Researcher: A tyrosine on a short helix stands out among the strands and loops of this site, on a DUF4352 domain-containing protein from Enterococcus.

The target sequence is: MKKKLCYISLLATPFILAACSGSKSTTDSMNIQTSQKNTDDSKASETKFANYLEITPENLRTVVDGSNDKKQIVMIDIKAVNTSAEKTGIGAYDFRLKVKDKEVTPYENAENFGLDIESKKEAKGTLSFQIDKGEKEFTLSYNPHGKELASWKFNVN

The starting design, a 75-residue minibinder, is: VEREMRRQIRRNERMLRKVRGPARRSLRRQLQYVRYLFRRYQGTGKIESQQQFFRVAARFYRLLRQEYRRELAQQ

Predicted complex (target, then binder):
């Protein structure tokens, strides 16, 4: 069984990228699905400018922490647009979650992100924070260099 | 310390080359994260950034080996 130089195993990254862009909806006139009564729960937060990035938290949700029944995982999608002429980095550990009087760093066991964003390009990543069950108010803090540059408050029901 | 960090990145890169299945794309994103932590340490020089890098790089290497073993079991 020889698999070493069978490197033809889909290094077609450009192809996959094209497939992503090819899945656009063509009929947006179907404004008929108003089934998302709680669409507000999945809406993007206010876009804030910091560190030459336009940062928009989106789609905050909480999930059960299967590894600890006293905890929950708060997941937040981050969209960042680089407005500078130079490549700019962003990563999970640029963020903290403030819950009551504690700061929580990203959950180490999650798939944390760290990306370089080319000039005028966008990147997305997902934050995960492990916090106590029952917490409903928290503040996301963007603190890439030891000073908070932006923050967003969240409430979940 | 940087020389060892680069050695860990190279080790992860070599192991990633052995992974051929669909998980490879996700693992590439995690390699980007390891590289991000290296640059974060370069910018801060702090022991916390150093410790974070080595923890994440080691965990990532274990995930790479686990995926490689899973792929071998499928053959």
């Amino acid at each position: 069984m020889k698999k070493k130089l069978c490197y033809i195993s889909l290094l077609a990254t450009p192809f996959i990228l094209a497939a992503c862009s090819g899945s656009k909806s063509t009929t947006d006139s179907m404004n008929i699905q108003t089934s998302q009564k709680n669409t507000d729960d999945s809406k993007a937060s206010e876009t804030k400018f910091a560190n030459y990035l336009e940062i928009t938290p989106e789609n905050l949700r909480t999930v059960v922490d299967g590894s600890n029944d006293k905890k929950q995982i708060v997941m937040i999608d981050i969209k960042a647009v680089n407005t500078s002429a130079e490549k700019t980095g962003i990563g999970a550990y640029d963020f903290r979650l403030k819950v009551k009087d504690k700061e929580v760093t990203p959950y180490e066991n999650a798939e944390n992100f760290g990306l370089d964003i080319e000039s005028k390009k966008e990147a997305k990543g997902t934050l995960s924070f492990q916090i106590d069950k029952g917490e409903k108010e928290f503040t996301l803090s963007y603190n890439p260099h030891g000073k908070e540059l932006a923050s967003w408050k969240f409430n979940v029901n | 310390v940087e020389r060892e960090m680069r050695r860990q990145i190279r080790r992860n890169e070599r192991m990633l080359r052995k992974v051929r299945g669909p998980a490879r794309r996700s693992l590439r994103r995690q390699l980007q994260y390891v590289r991000y932590l290296f640059r974060r340490y370069q910018g801060t020089g702090k022991i916390e950034s150093q410790q974070q890098f080595f923890r994440v790089a080691a965990r990532f290497y274990r995930l790479l080996r686990q995926e490689y073993r899973r792929e071998l079991a499928q053959q």

How do they meet?

Modeller: The structures and every change in binding are predictions, with no measurement behind them. On the binder's second helix, Tyr33 and Tyr36 lie against the target, while Arg29, Arg39 and Arg40 pair with target Glu111, Asp116 and Asp94, respectively. On its third helix, Gln52 touches that target tyrosine, Tyr93, and Arg55 pairs with target Glu108.

Researcher: Does Y36F make the association less stable?

Modeller: Yes, it is predicted to be far less stable. Binder Tyr36 rests on target Ile90, Gly91, Asp94 and Gly114 and hydrogen-bonds to Asp94. Phenylalanine keeps the ring without the hydroxyl, and the mutant cannot be placed reliably, suggesting that the hydroxyl helps anchor it.

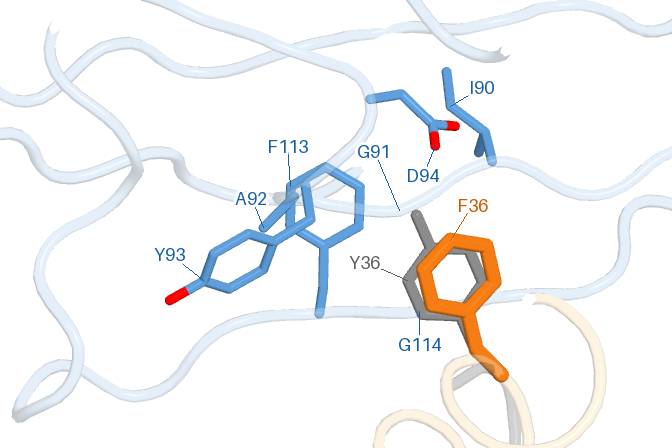
Y36F laid onto the earlier pose, with the old side chain gray, the new one orange and target residues, including Ile90 and Asp94, blue. Here and below, any dashes link polar atoms that lie close in one sampled model; the text counts only contacts that most of the models share.

Researcher: Would you expect Y36W to destabilise the complex?

Modeller: Yes, I expect it is destabilised. Tryptophan can donate a hydrogen bond, but from a different place on a bulkier ring, which may suit target Asp94 poorly. No dependable binding arrangement emerges, so the starting design stays.

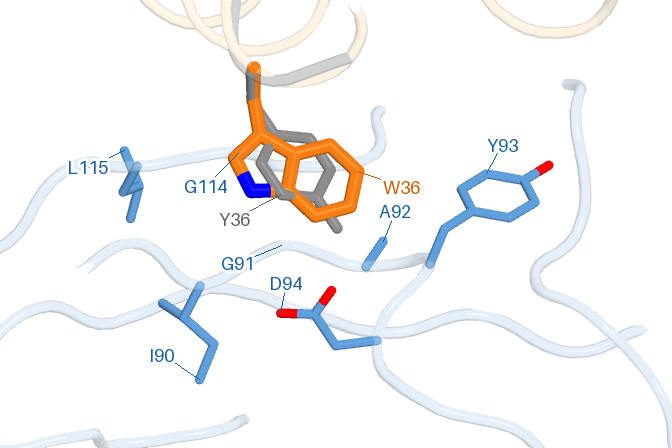
Y36W laid onto the earlier pose, near target Ile90, Asp94 and Leu115.

Researcher: Is the effect of F60L on affinity positive, negative or null?

Modeller: Strongly positive in the prediction, making this the best design so far. Neither side chain at this third-helix position keeps contact with the target. The binder shifts, however, bringing its Leu37 onto target Tyr93 and letting its Arg40 hydrogen-bond to the backbone of target Asn143. The smaller leucine may act indirectly, by changing how the helices settle together.

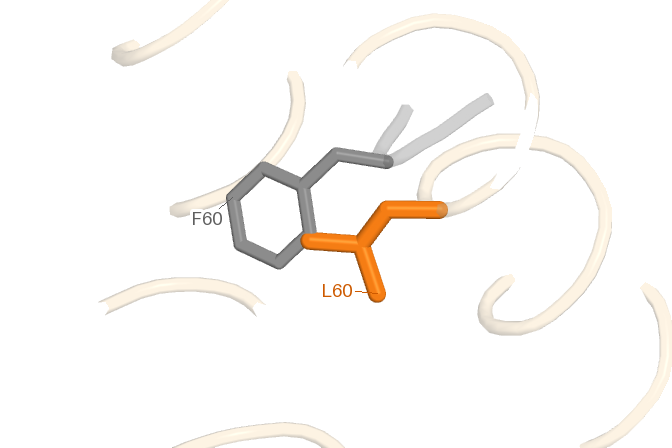
F60L, with no target residue close enough to be drawn.

Researcher: With that carried forward, how does Y36L change affinity?

Modeller: It lowers predicted affinity sharply. Binder Tyr36 now hydrogen-bonds to the target backbone at Gly91, Tyr93 and Asp94, as well as to the Asp94 side chain. Leucine makes none of those bonds and touches target Gly89 and Ile90 in a different binding arrangement. Hydrophobic contact alone seems insufficient here.

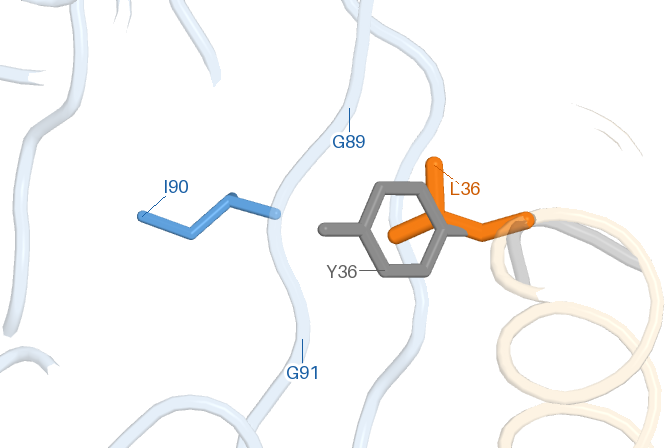
Y36L near target Gly89, Ile90 and Gly91, with the old binder laid onto the new pose.

Researcher: Tighter or looser binding after R29Y?

Modeller: Much looser, as modelled. Binder Arg29 lies along target Glu111 and forms a salt bridge with it. With tyrosine, the binder's placement becomes uncertain. A rigid, neutral ring is probably a poor replacement for a flexible, positive side chain beside that acidic loop residue.

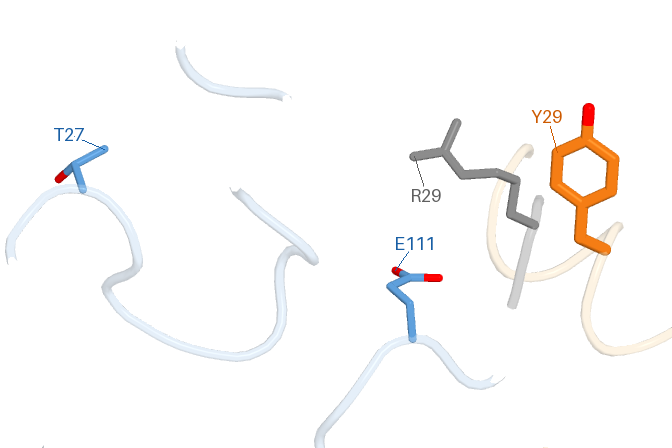
R29Y beside target Thr27 and Glu111.

Researcher: Does Y33R make the association less stable?

Modeller: Yes, computed stability falls a long way. Binder Tyr33 covers target Ala92, Asn112 and Phe113, whereas the arginine mutant finds no convincing fit. This uncharged patch probably suits a broad ring better than a charge that prefers water.

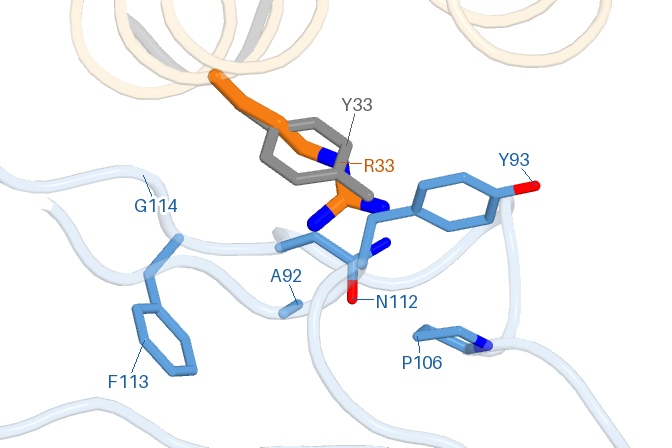
Y33R laid onto the earlier pose, near target Ala92, Asn112 and Phe113.

Researcher: Would you expect E48Y to destabilise the complex?

Modeller: Yes, I expect a large loss of stability. Glu48, on the binder's third helix, forms a salt bridge with target Arg96. Tyrosine only grazes that arginine, and the binder moves. Losing the charge pair may contribute, as may accommodating a bulky ring.

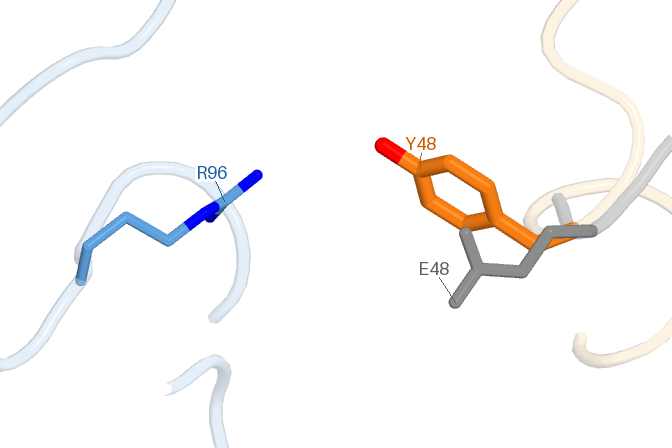
E48Y beside target Arg96, with the old binder laid onto the new pose.

Researcher: Is the effect of Y36M with R40V positive, negative or null?

Modeller: Strongly negative for predicted affinity, with no trustworthy placement. The pair removes both the hydroxyl and the positive charge that engage target Asp94. Binder Arg40 also has contacts with target Tyr93 and Asn143 to lose. Any relief from its proximity to the like-charged target Arg96 seems insufficient, though the substitutions' effects cannot be separated.

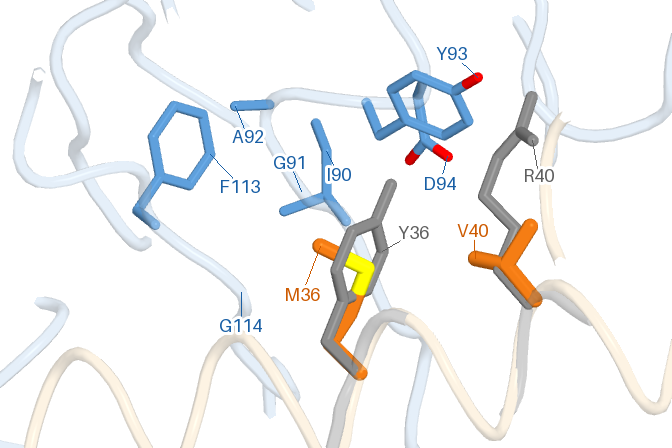
Y36M and R40V laid onto the earlier pose, near target Ile90, Tyr93 and Asp94.

Researcher: How do R29T and Y33I together change affinity?

Modeller: They lower it greatly in the prediction, and leave the binding geometry unresolved. These short, branched side chains may fail to reach target Glu111 and the patch around target Phe113, and both are less suited to a helix than arginine. Either substitution could be responsible.

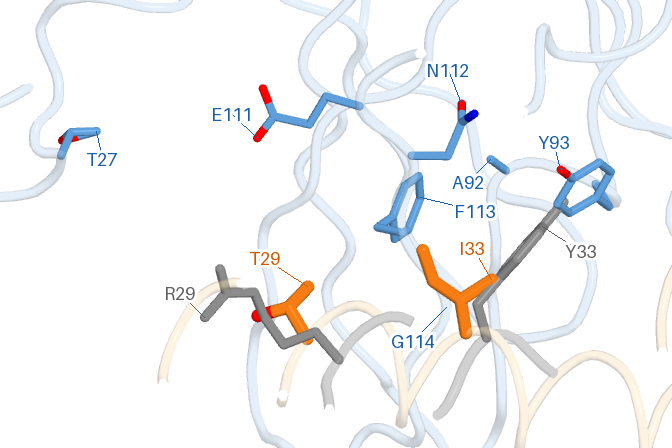
R29T and Y33I near target Glu111, Asn112 and Phe113.

Researcher: Tighter or looser after R29K with Q52L?

Modeller: Neither, really, as predicted, so the pair is not kept. The binder shifts, and its Lys29 still touches target Glu111 but lacks the salt bridge. Binder Leu52 retains glutamine's contact with target Tyr93 and also reaches Glu108. A loss and a gain might cancel, or both substitutions might matter little.

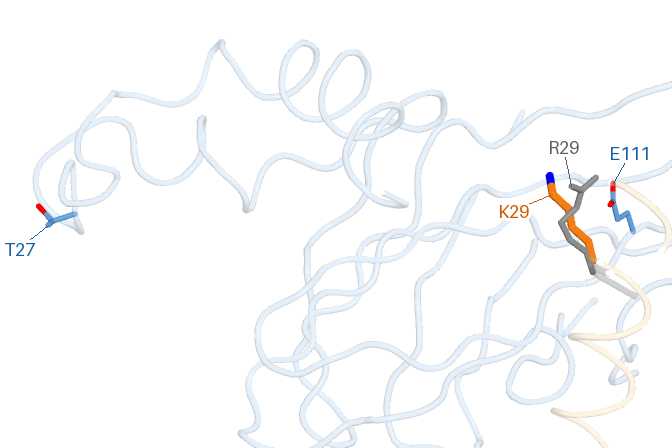
R29K beside target Thr27 and Glu111.

Researcher: Does Q52L with Q66E make the association less stable?

Modeller: No, the modelled association becomes more stable, and both enter the best design so far. As the binder adjusts, its Leu52 again spans target Tyr93 and Glu108, plausibly fitting against the ring and the glutamate's carbon chain. Binder position 66, also on the third helix, has no lasting target contact before or after. Leucine offers the visible explanation, but no mutant isolates it.

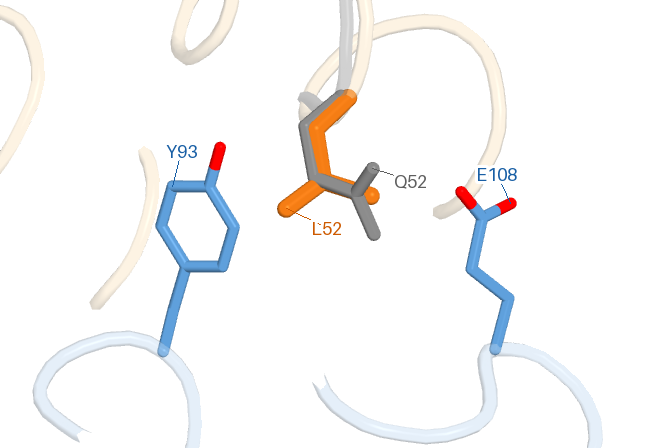
Q52L near target Tyr93 and Glu108, with the old binder laid onto the new pose.

Researcher: Would you expect L63F to destabilise that complex?

Modeller: No, I expect about the same stability, so leucine stays. Leu63, on the binder's third helix, rests against target Leu11, outside the main site. Phenylalanine loses that contact as the binder shifts, suggesting that it contributes little.

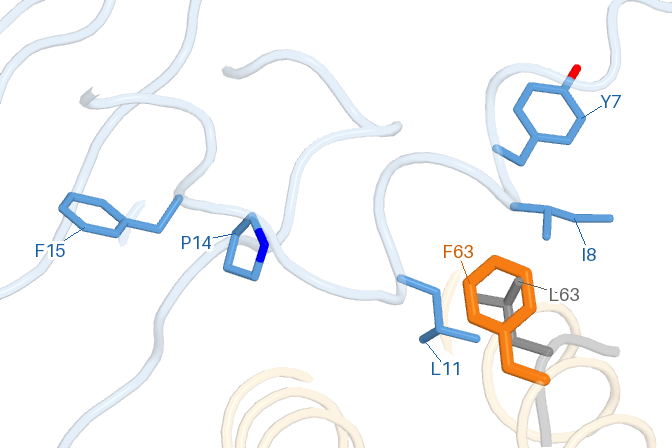
L63F near target Tyr7, Leu11 and Phe15.

Researcher: Is the effect of R70K on affinity positive, negative or null?

Modeller: Essentially null in the prediction, and arginine stays. Arg70, further along the same binder helix, only brushes target Leu11. Lysine preserves the charge and, after a shift, has no persistent target contact. There seems to be little to lose.

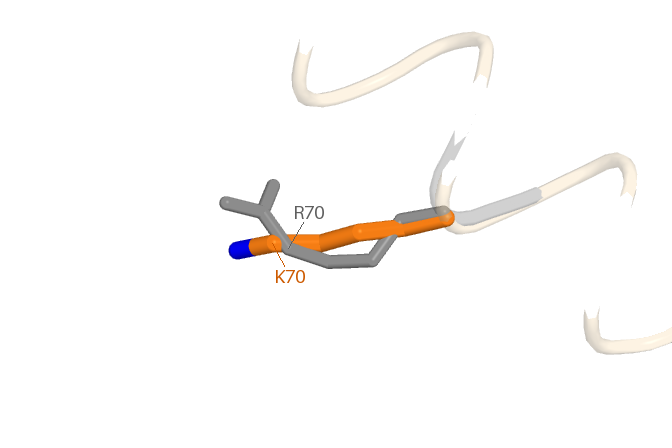
R70K, with the old binder laid onto the new pose and no target residue close enough to be drawn.

Researcher: How does Q30F with R70E change affinity?

Modeller: It lowers computed affinity. Gln30, on the binder's second helix, touches target Glu111, but neither new side chain holds a target contact. The binder shifts, and its Ser26 loses a hydrogen bond to Glu111, although its Arg40 gains one to the backbone of target Tyr93. Reduced contact around Glu111 could explain the decline, but so could the charge reversal.

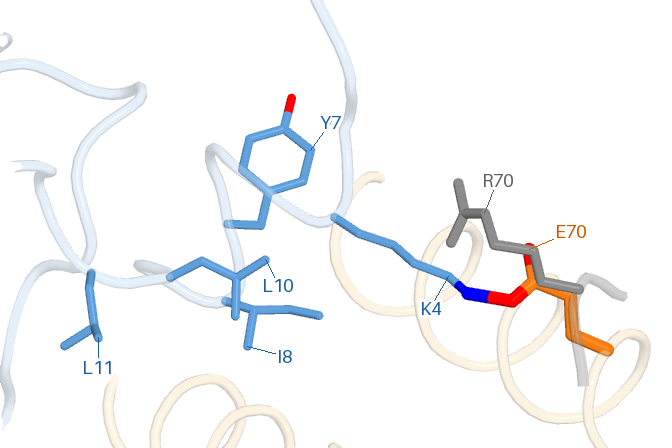
R70E near target Lys4, Tyr7 and Leu11.

Researcher: Tighter or looser binding after S49I?

Modeller: Tighter, by prediction, and this becomes the best design so far. Ser49, on the binder's third helix, hardly reaches target Tyr93, whereas isoleucine sits against it. Covering more of that tyrosine seems to outweigh the costs of the accompanying shift: binder Tyr36 and Arg40 lose their hydrogen bonds to the target backbone at Gly91 and Asn143, respectively.

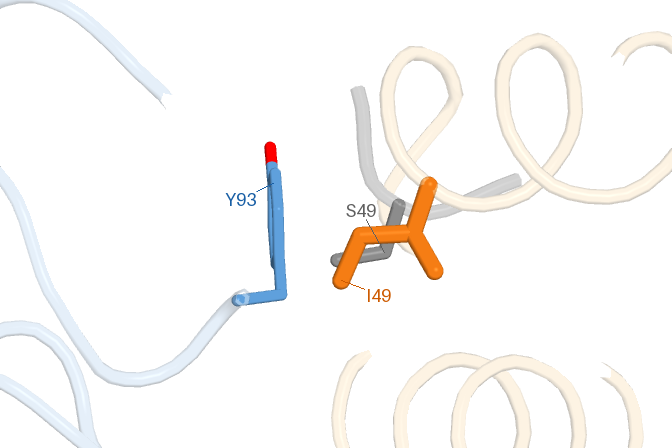
S49I beside target Tyr93.

Researcher: Do Y33F and Y36F together make the association less stable?

Modeller: Yes, it is predicted to be less stable. Binder Phe33 keeps target Asn112 and Phe113 and adds Tyr93. Binder Phe36 stays on target Ile90, Gly91 and Gly114 but loses the hydrogen bonds to Tyr93 and Asp94. A shift also takes binder Gln30 off target Glu111, and binder Leu37 and Ile49 off target Tyr93. The earlier Y36F mutant points to that position's hydroxyl, while the effect of Y33F alone is unknown.

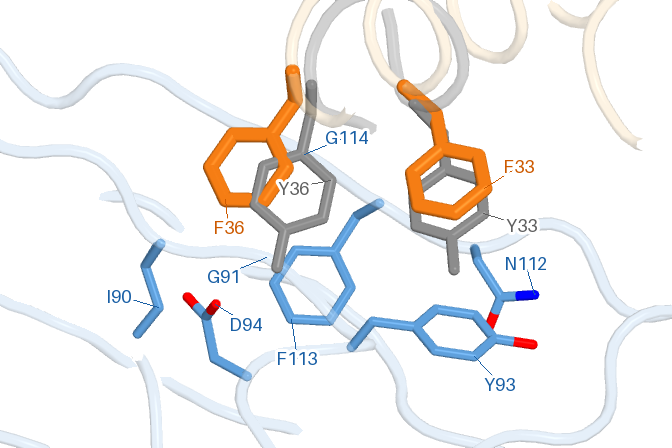
Y33F and Y36F near target Ile90, Tyr93, Asp94 and Phe113.

Researcher: Would you expect E48F to destabilise the complex?

Modeller: Yes, destabilisation is expected. In this design, binder Glu48 merely skims target Tyr93. Phenylalanine makes fuller contact, but binder Tyr36 loses its packing against target Asp94 and its hydrogen bond to the Tyr93 backbone. There is no salt bridge to lose this time, so a disturbance from the bulky ring better fits both aromatic substitutions here.

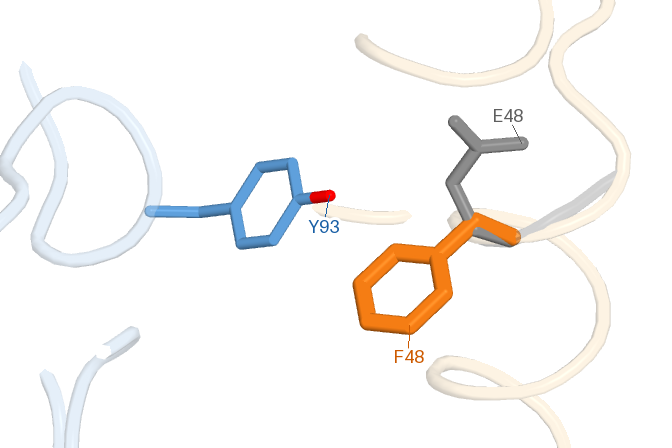
E48F beside target Tyr93, with the old binder laid onto the new pose.

Researcher: Is the effect of I49E on affinity positive, negative or null?

Modeller: About null, as modelled, so isoleucine stays. Glutamate also lies against target Tyr93, presumably through its carbon chain. Taken with the serine comparison, this suggests that reaching the tyrosine matters more than being wholly hydrophobic.

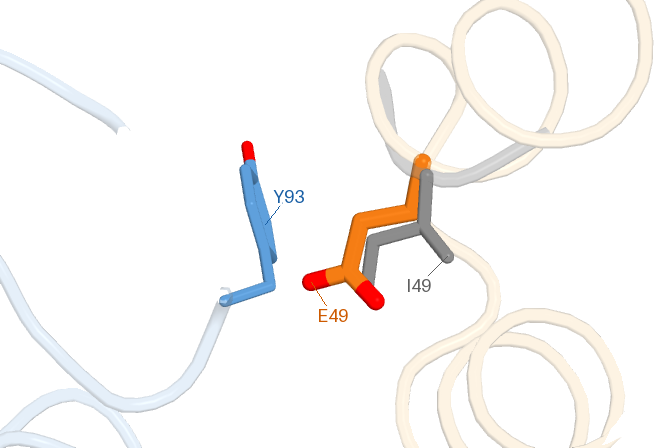
I49E beside target Tyr93, with the old binder laid onto the new pose.

Researcher: Which design comes out best overall?

Modeller: The one carrying S49I, Q52L, F60L and Q66E. It is predicted to bind far better than the start, with a confidently modelled interface.

Its sequence is: VEREMRRQIRRNERMLRKVRGPARRSLRRQLQYVRYLFRRYQGTGKIEIQQLFFRVAARLYRLLREEYRRELAQQ

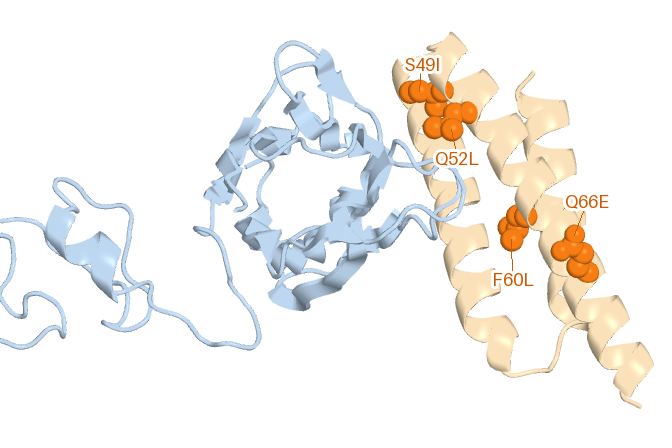
The whole final complex, with the target pale blue, the binder pale orange and the side chains that differ from the start as orange spheres.

Researcher: What does this target want from a binder?

Modeller: The predictions most clearly favor tyrosine at binder position 36, with its ring against target Ile90, Gly91 and Gly114 and its hydroxyl available to Asp94. They also favor keeping an aromatic ring at binder position 33, over target Asn112 and Phe113. Around these, binder Arg29, Arg39, Arg40 and Arg55 meet target Glu111, Asp116, Asp94 and Glu108, respectively, though only Arg29 is probed alone. Binder Ser26 and Arg59 add hydrogen bonds to target Glu111 and Asn109.

Around target Tyr93, the favored design places binder Leu37, Leu52 and a side chain at position 49 with more reach than serine. Away from the target, leucine is preferred to phenylalanine at binder position 60. The predictions argue against replacing binder Tyr36, putting arginine at position 33, or introducing aromatic rings at positions 29 and 48.